# Designing a minibinder against a flavodoxin-like domain

The target is a flavodoxin-like domain-containing protein from Thiotrichales.

Target sequence: MKLKILVIYASRAGSTQGVAQAIAEELVKRGVTVDMRFILDVKDVSTYHAVIIGSAIRSGRWLPEAIKFVKIHQRQLRKRPVAYFAVGITLYDNRQESRDKILAALKPVCDWVEPVDIGLFAGAMRSRRLKFLGRLLIKFLRVPEGDYRDFPAIRAWAEQLLTKIQLLIKE

Starting binder: MDPRFRYVRSDEEGIRRPLSRNGLIYHLVTITPDRADARAALREAARRYPSAVQVQLVRGSDKQYRVFVYYD

Modelled complex:
């Protein structure tokens, strides 16, 4: 049976789409078909064997549209393997405190639909793509501009995730 | 080659958008190793995104088929 996997992303600054693409490309190496969708374009998940949902992090949380998506679609999402990922600049230093805070904020989402795994990934800091107020906040955080995405780690996570998904779908 | 189909000029890191004429915004909507699935995804993209300027199917050097949707 050929698996069809949906990768959904919610983003404001664009770095989350690149993470979603890296995940999708890694999954495809193992023979699955992957649809990538911006979250507001997704009305139905029922035709997919598994769903991966990722969002940029803003103020320590997934974007509201990502949280709402899981709540609205929870009945269908519970019928197949689901995984989550989060992309945020506050993860650039890989500190456990930052990871724990994001996981705690995701707990209500996980209570609606328990994921098989959660991936937490650093994003890119590009001040020109931020609203004016966001640019001021970035200066106070003292995080240099740059791309902090660890694509080898993202691809390794996707490979391990596919193994988990395939085991759960097995008859 | 049909001029509506253009090669993707991007690396595997996923940061760069494909090259476009006239500054069109590209969205990757499907990746698959299977040609039949790729052709089905191309037809579905045309129906699903009626406001798109163009839909495109590309086979990369990695032998994967990618379907792109382009907007103004």
């Amino acid at each position: 049976m050929k698996l069809k996997i949906l990768v959904i992303y919610a983003s404001r600054a664009g770095s989350t789409q690149g993470v979603a693409q890296a995940i999708a490309e890694e999954l495809v190496k193992r023979g699955v078909t992957v649809d990538m969708r911006f979250i507001l374009d997704v009305k139905d998940v029922s035709t997919y064997h598994a769903v991966i949902i990722g969002s940029a992090i803003r103020s320590g949380r997934w974007l509201p549209e990502a949280i709402k998506f899981v709540k609205i679609h929870q009945r269908q999402l519970r019928k197949r393997p689901v995984a989550y990922f989060a992309v945020g600049i506050t993860l650039y230093d890989n500190r456990q405190e930052s990871r724990d805070k994001i996981l705690a904020a995701l707990k209500p989402v996980c209570d609606w639909v328990e994921p098989v795994d959660i991936g937490l990934f650093a994003g890119a800091m590009r001040s020109r793509r931020l609203k004016f107020l966001g640019r001021l906040l970035i200066k106070f955080l003292r995080v240099p501009e740059g791309d902090y995405r660890d694509f080898p780690a993202i691809r390794a996570w996707a490979e391990q995730l596919l193994t988990k998904i395939q085991l759960l779908i097995k008859e | 080659m049909d001029p509506r189909f253009r090669y993707v000029r991007s690396d595997e890191e996923g940061i760069r958008r494909p090259l476009s004429r006239n500054g069109l915004i590209y969205h990757l909507v499907t990746i698959t190793p299977d040609r039949a699935d790729a052709r089905a995804a191309l037809r579905e993209a045309a129906r699903r995104y009626p406001s798109a300027v163009q839909v495109q199917l590309v086979r990369g050097s990695d032998k994967q088929y990618r379907v792109f949707v382009y907007y103004d």

All the structures we will see, and every verdict on whether binding rises, falls or holds, come from computation rather than measurement.

## 1. D37N and R66I

Our first candidate carries D37N and R66I, which make the binder a worse predicted partner for the target. Originally, D37 hydrogen-bonds to target T33, and R66 forms a salt bridge with target E25. With both charges gone, no reliable pose emerges, and either loss could be responsible. The starting binder remains our template, the best design so far.

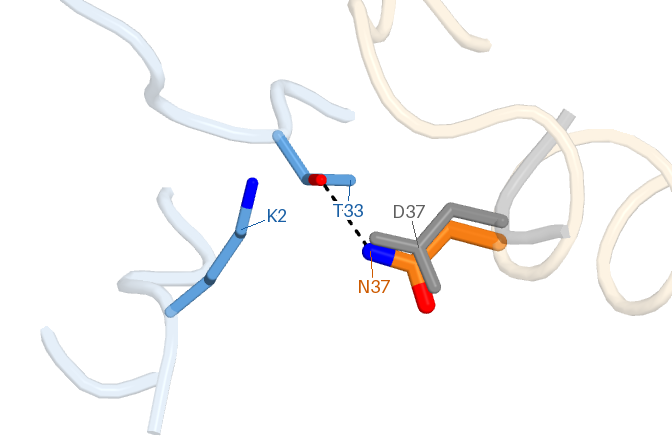
D37N near target K2 and T33, with the old side chain in gray, the new in orange and target residues in blue. The close-ups each come from a single predicted structure, whose polar contacts are dashed; the text counts only contacts that most of the models share.

## 2. P33S

Our calculations indicate that P33S favors complex formation. The loop proline rests against target V28 and G31, whereas serine only grazes V28. Elsewhere, binder Q64 gains a hydrogen bond to the backbone of target E25. Perhaps a more flexible loop lets the binder settle differently. This becomes the template.

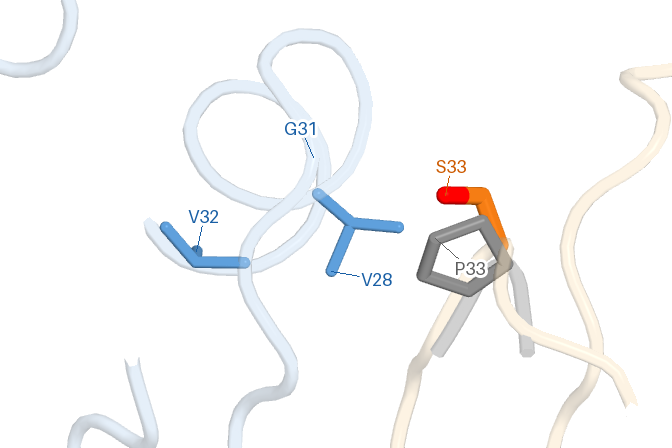
P33S with target V28, G31 and V32.

## 3. I31L and S33K

I31L with S33K, against the template: stronger predicted binding. On the binder's second strand, I31 leans on target V28, while leucine reaches A24, E25 and M36, keeping the backbone hydrogen bond with target V34. In the loop, lysine lies along target V28 and K29 and hydrogen-bonds to the K29 backbone. Either improved fit could account for the gain, and we keep both.

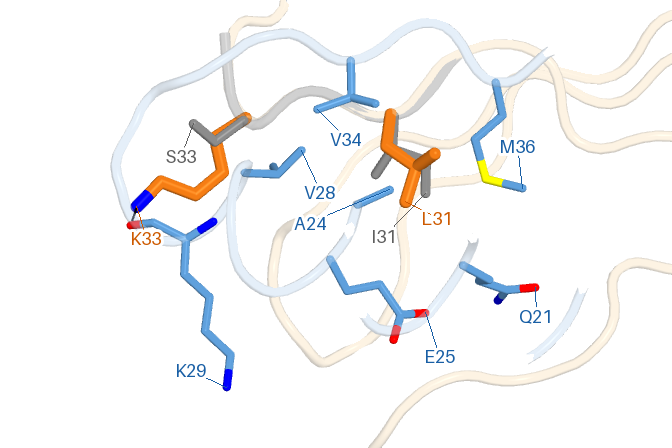
I31L and S33K with target Q21, A24, E25, V28, K29, V34 and M36.

## 4. Q64T

The Q64T variant probably binds more strongly, according to the predictions. On the fourth strand, threonine retains glutamine's contact with target V28 but drops its hydrogen bond to the E25 backbone. The pose moves: binder L31 now also meets V28, and K33 loses its bond to target K29. Better nonpolar packing may outweigh the lost bonds. We carry Q64T forward.

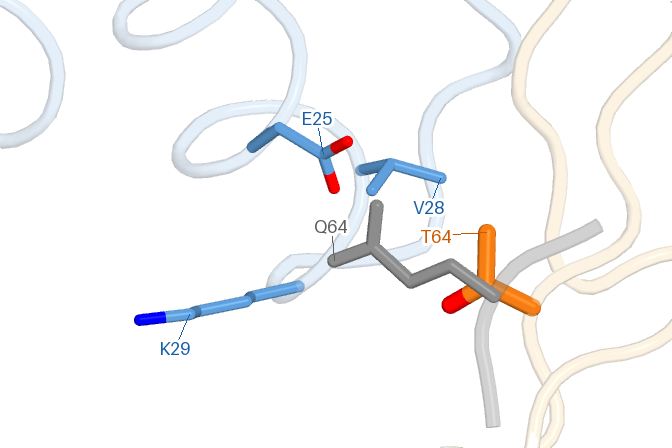
Q64T with target E25, V28 and K29.

## 5. Y7E and T30R

If the binder acquires Y7E and T30R, we expect a far less stable complex. Position 7 makes no lasting target contact either way. T30 hydrogen-bonds to target D35; arginine forms a salt bridge there and touches target T33, but also brings positive charge near target K4 and R37, and the pose shifts. Repulsion is plausible, though Y7E could also disturb the binder's first strand.

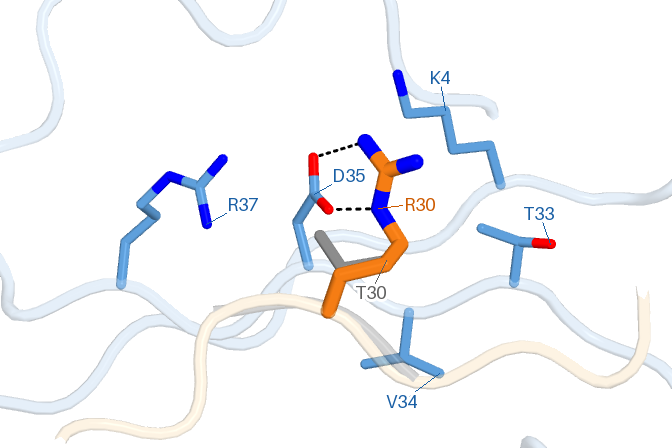
T30R with target K4, T33, V34, D35 and R37.

## 6. Y70F

Carrying Y70F, the binder is predicted to bind much like the template. Neither ring, on the fourth strand, steadily touches the target, so the hydroxyl seems dispensable. The pose adjusts and binder K33 settles against target K29, but the template stays.

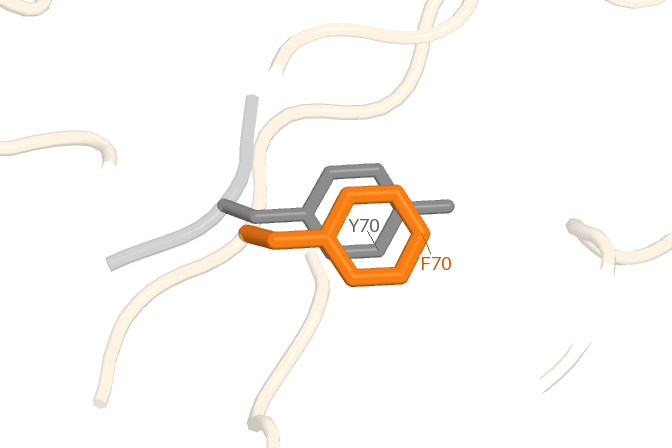
Y70F, with no target residue close enough to draw.

## 7. F5L and I15V

Together, F5L and I15V make no real difference to predicted binding. These positions, in the first strand and first helix, are out of steady contact with the target before and after. The pose shifts, but the smaller side chains appear tolerated. We keep neither.

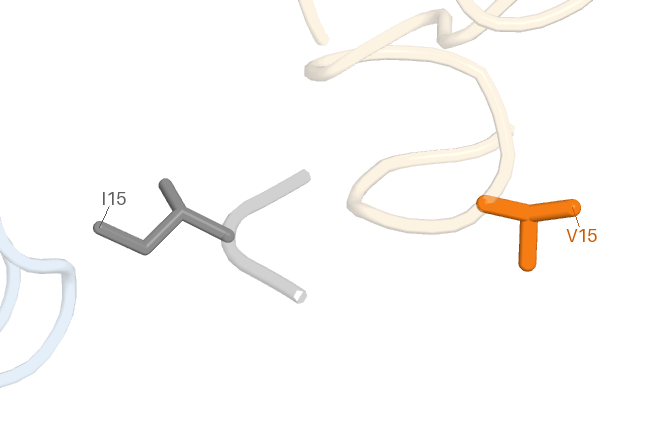
I15V, with the old binder laid onto the new pose and no target residue near enough to draw.

## 8. L28M

The calculations indicate that L28M disfavors the complex. From the second strand, leucine touches target Q21 and M36. Methionine keeps only Q21 as the pose moves, suggesting that branched leucine fits against M36 better than a flexible, unbranched chain. Leucine stays.

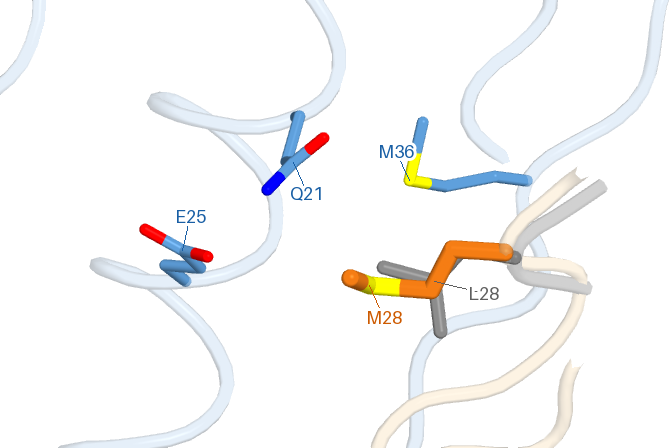
L28M with target Q21, E25 and M36.

## 9. Y49R

Y49R versus the template: about equivalent in predicted binding. This loop tyrosine only brushes target R37, and arginine finds no steady partner. There is apparently little to lose here, and the template is unchanged.

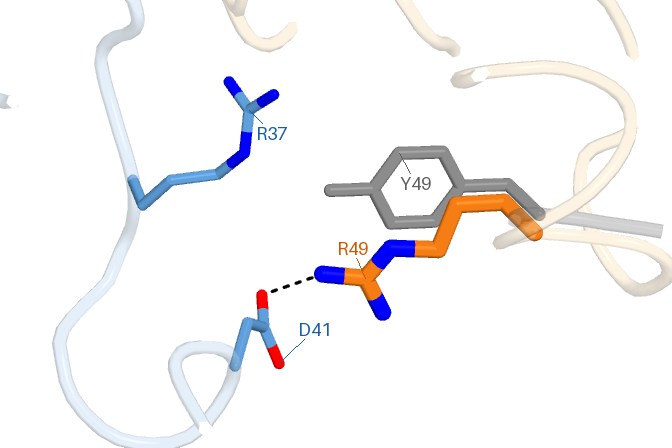
Y49R with target R37 and D41.

## 10. L28F

The L28F variant is predicted to bind far less strongly. Phenylalanine gives up leucine's contacts with target Q21 and M36 and lies against R37 instead. In the shifted pose, binder L31 also loses M36. As with methionine, the drop accompanies lost packing on M36, and the ring may simply be too bulky.

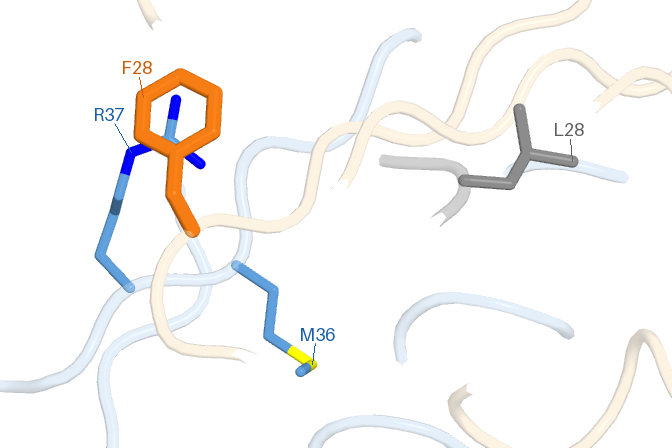
L28F with target M36 and R37, the old binder laid onto the new pose.

## 11. R16G

Should the binder acquire R16G, the modelled complex is about as stable as before. Neither residue, in the first helix, holds a contact with the target. Glycine generally weakens helices, so an even result gives us no reason to adopt it.

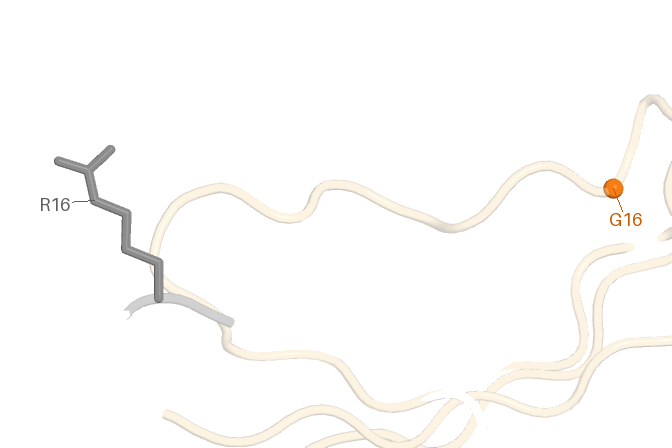
R16G, with the old binder laid onto the new pose and no target residue within drawing range.

## 12. D34N

With D34N, the binder is expected to bind far worse than the template. The loop aspartate nestles against target K2 and forms a salt bridge with it; asparagine hardly reaches that lysine. Since the two side chains are nearly the same size, the negative charge is very likely what matters.

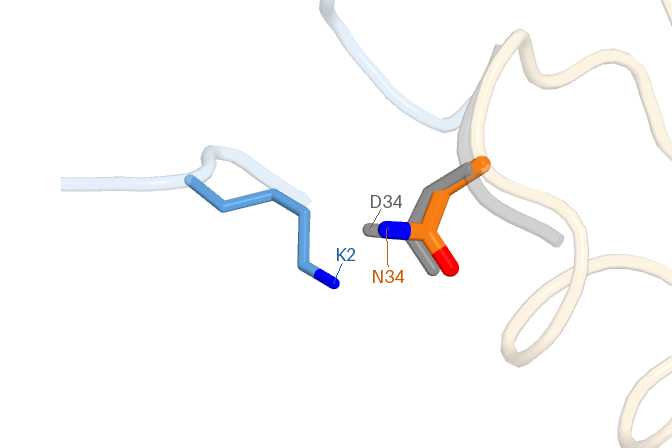
D34N with target K2.

## 13. L31T

L31T makes predicted binding much worse. In the template, leucine sits among target A24, E25, V28 and M36 while its backbone pairs with V34. With threonine, no dependable pose is found. A shorter, more polar side chain presumably cannot fill this largely nonpolar patch.

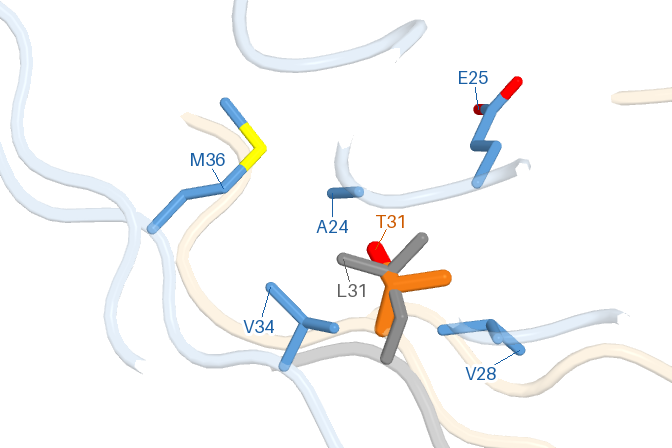
L31T with target A24, E25, V28, V34 and M36.

## 14. P18R and V55I

Our calculations indicate that P18R with V55I strongly favors the complex. Neither position, in the first helix and third strand, steadily contacts the target before or after. Yet the pose shifts, and target Q21 trades its contact with binder L28 for packing with L19 and a hydrogen bond from N22. Binder D62 also leaves the like-charged target E25.

Removing proline may relax the helix, or isoleucine may adjust the binder's core; we cannot separate the two. Both enter the template.

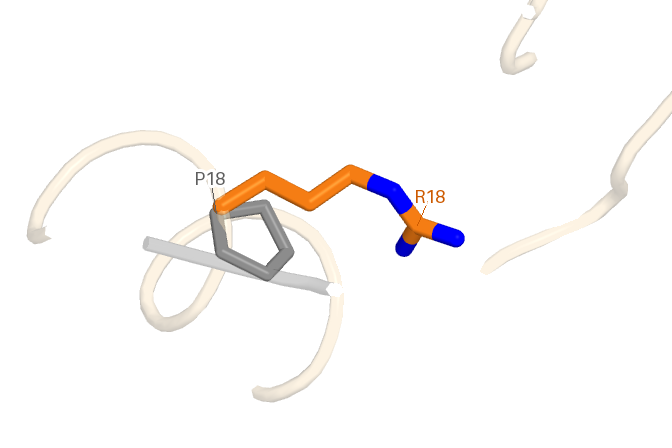
P18R, with the old binder laid onto the new pose and no target residue close enough to show.

## 15. L31N and D34W

L31N plus D34W, against the new template: far weaker predicted binding. Asparagine puts a polar amide where leucine fills the patch around target V28, and tryptophan removes the charge that pairs with target K2. No trustworthy pose results. Both positions have already proved sensitive, so either mutation might suffice.

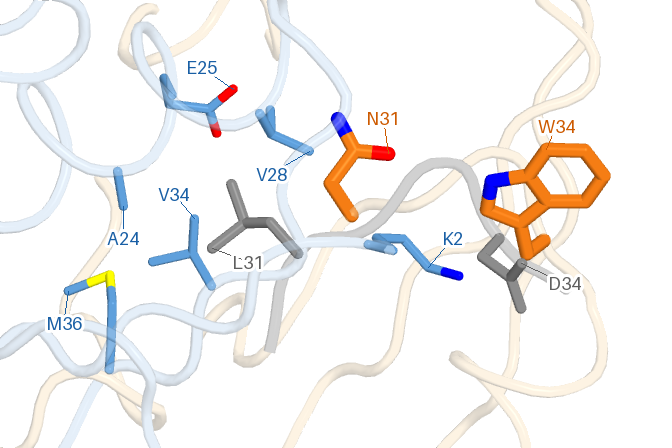
L31N and D34W with target K2, A24, E25, V28, V34 and M36, the variant laid onto the earlier design's pose.

## 16. T32M

The T32M variant probably binds much less strongly, the modelling says. At the end of the second strand, binder T32 both touches and hydrogen-bonds to target T33. Methionine is longer and has no hydroxyl, and the binder finds no convincing pose. Both the bond and the compact shape may matter.

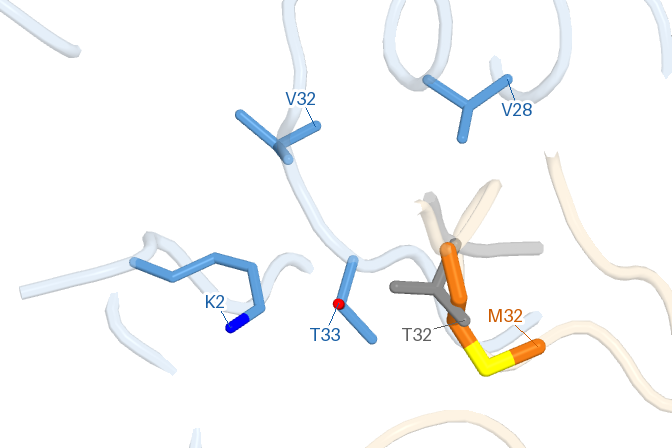
T32M with target K2, V28, V32 and T33, the variant laid onto the earlier design's pose.

## 17. G23T

Assuming the binder takes on G23T, we predict a less stable complex. This loop glycine skims target Q17, and threonine skims G14 and Q17, so the contacts explain little. Perhaps the loop needs a backbone shape that glycine adopts more easily.

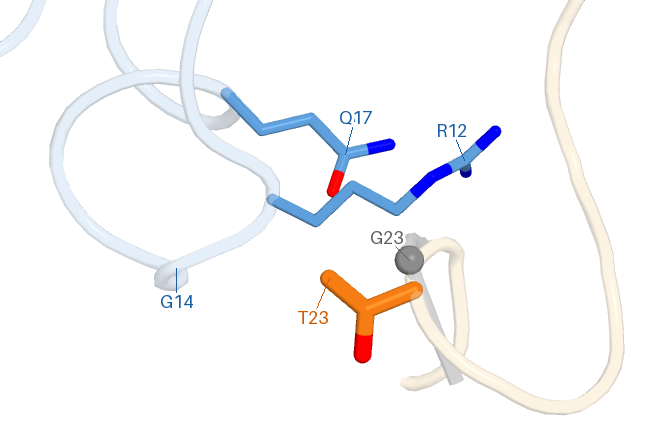
G23T with target R12, G14 and Q17.

## 18. L31R

Carrying L31R, the binder is computed to bind far worse than the template. It adopts a different pose, losing this position's packing and its backbone bond to target V34, and arginine merely grazes target R128. A long, charged side chain seems no better suited to leucine's patch than the small polar ones.

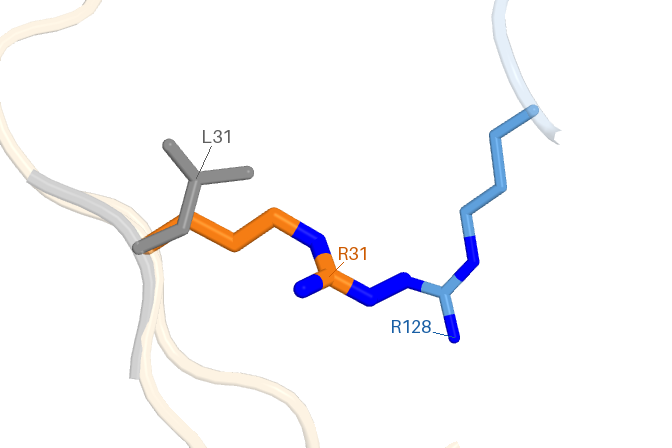
L31R with target R128, the old binder laid onto the new pose.

## What this target wants

The best design is candidate 14, which carries P18R, I31L, P33K, V55I and Q64T and is predicted to bind far better than the starting binder.

Final binder: MDPRFRYVRSDEEGIRRRLSRNGLIYHLVTLTKDRADARAALREAARRYPSAVQIQLVRGSDKTYRVFVYYD

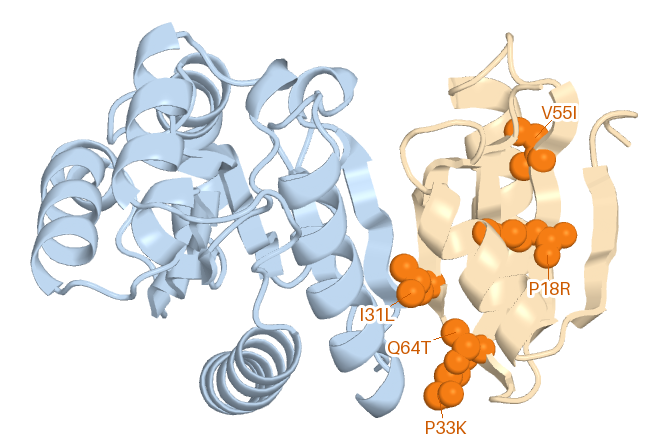
The final complex, with the target in pale blue, the binder in pale orange and side chains that differ from the start as orange spheres.

The predictions favor a binder whose second strand pairs with the target's, V29 to target M36 and L31 to target V34. They favor branched aliphatic side chains on that strand: leucine at 28 against target M36, and leucine at 31 against target A24, E25, V28 and M36. Between and beside them, compact threonines at 30 and 32 hydrogen-bond to target D35 and T33.

Around this center, the models prefer a negative charge at 34 for target K2, threonine at 64 against target V28, and glycine at 23. The best design also has K33 along target V28 and K29, D37 facing target K2 and T33, R66 paired with target E25, and L19 and N22 meeting target Q21, though their individual contributions are not isolated.

The predictions argue against polar or charged residues at 31, methionine or phenylalanine at 28, methionine at 32, neutralizing D34 and, less certainly, arginine at 30 beside the target's own positive charges. Most mutations away from the interface change little, but P18R with V55I suggests that such positions can matter by altering how the binder sits.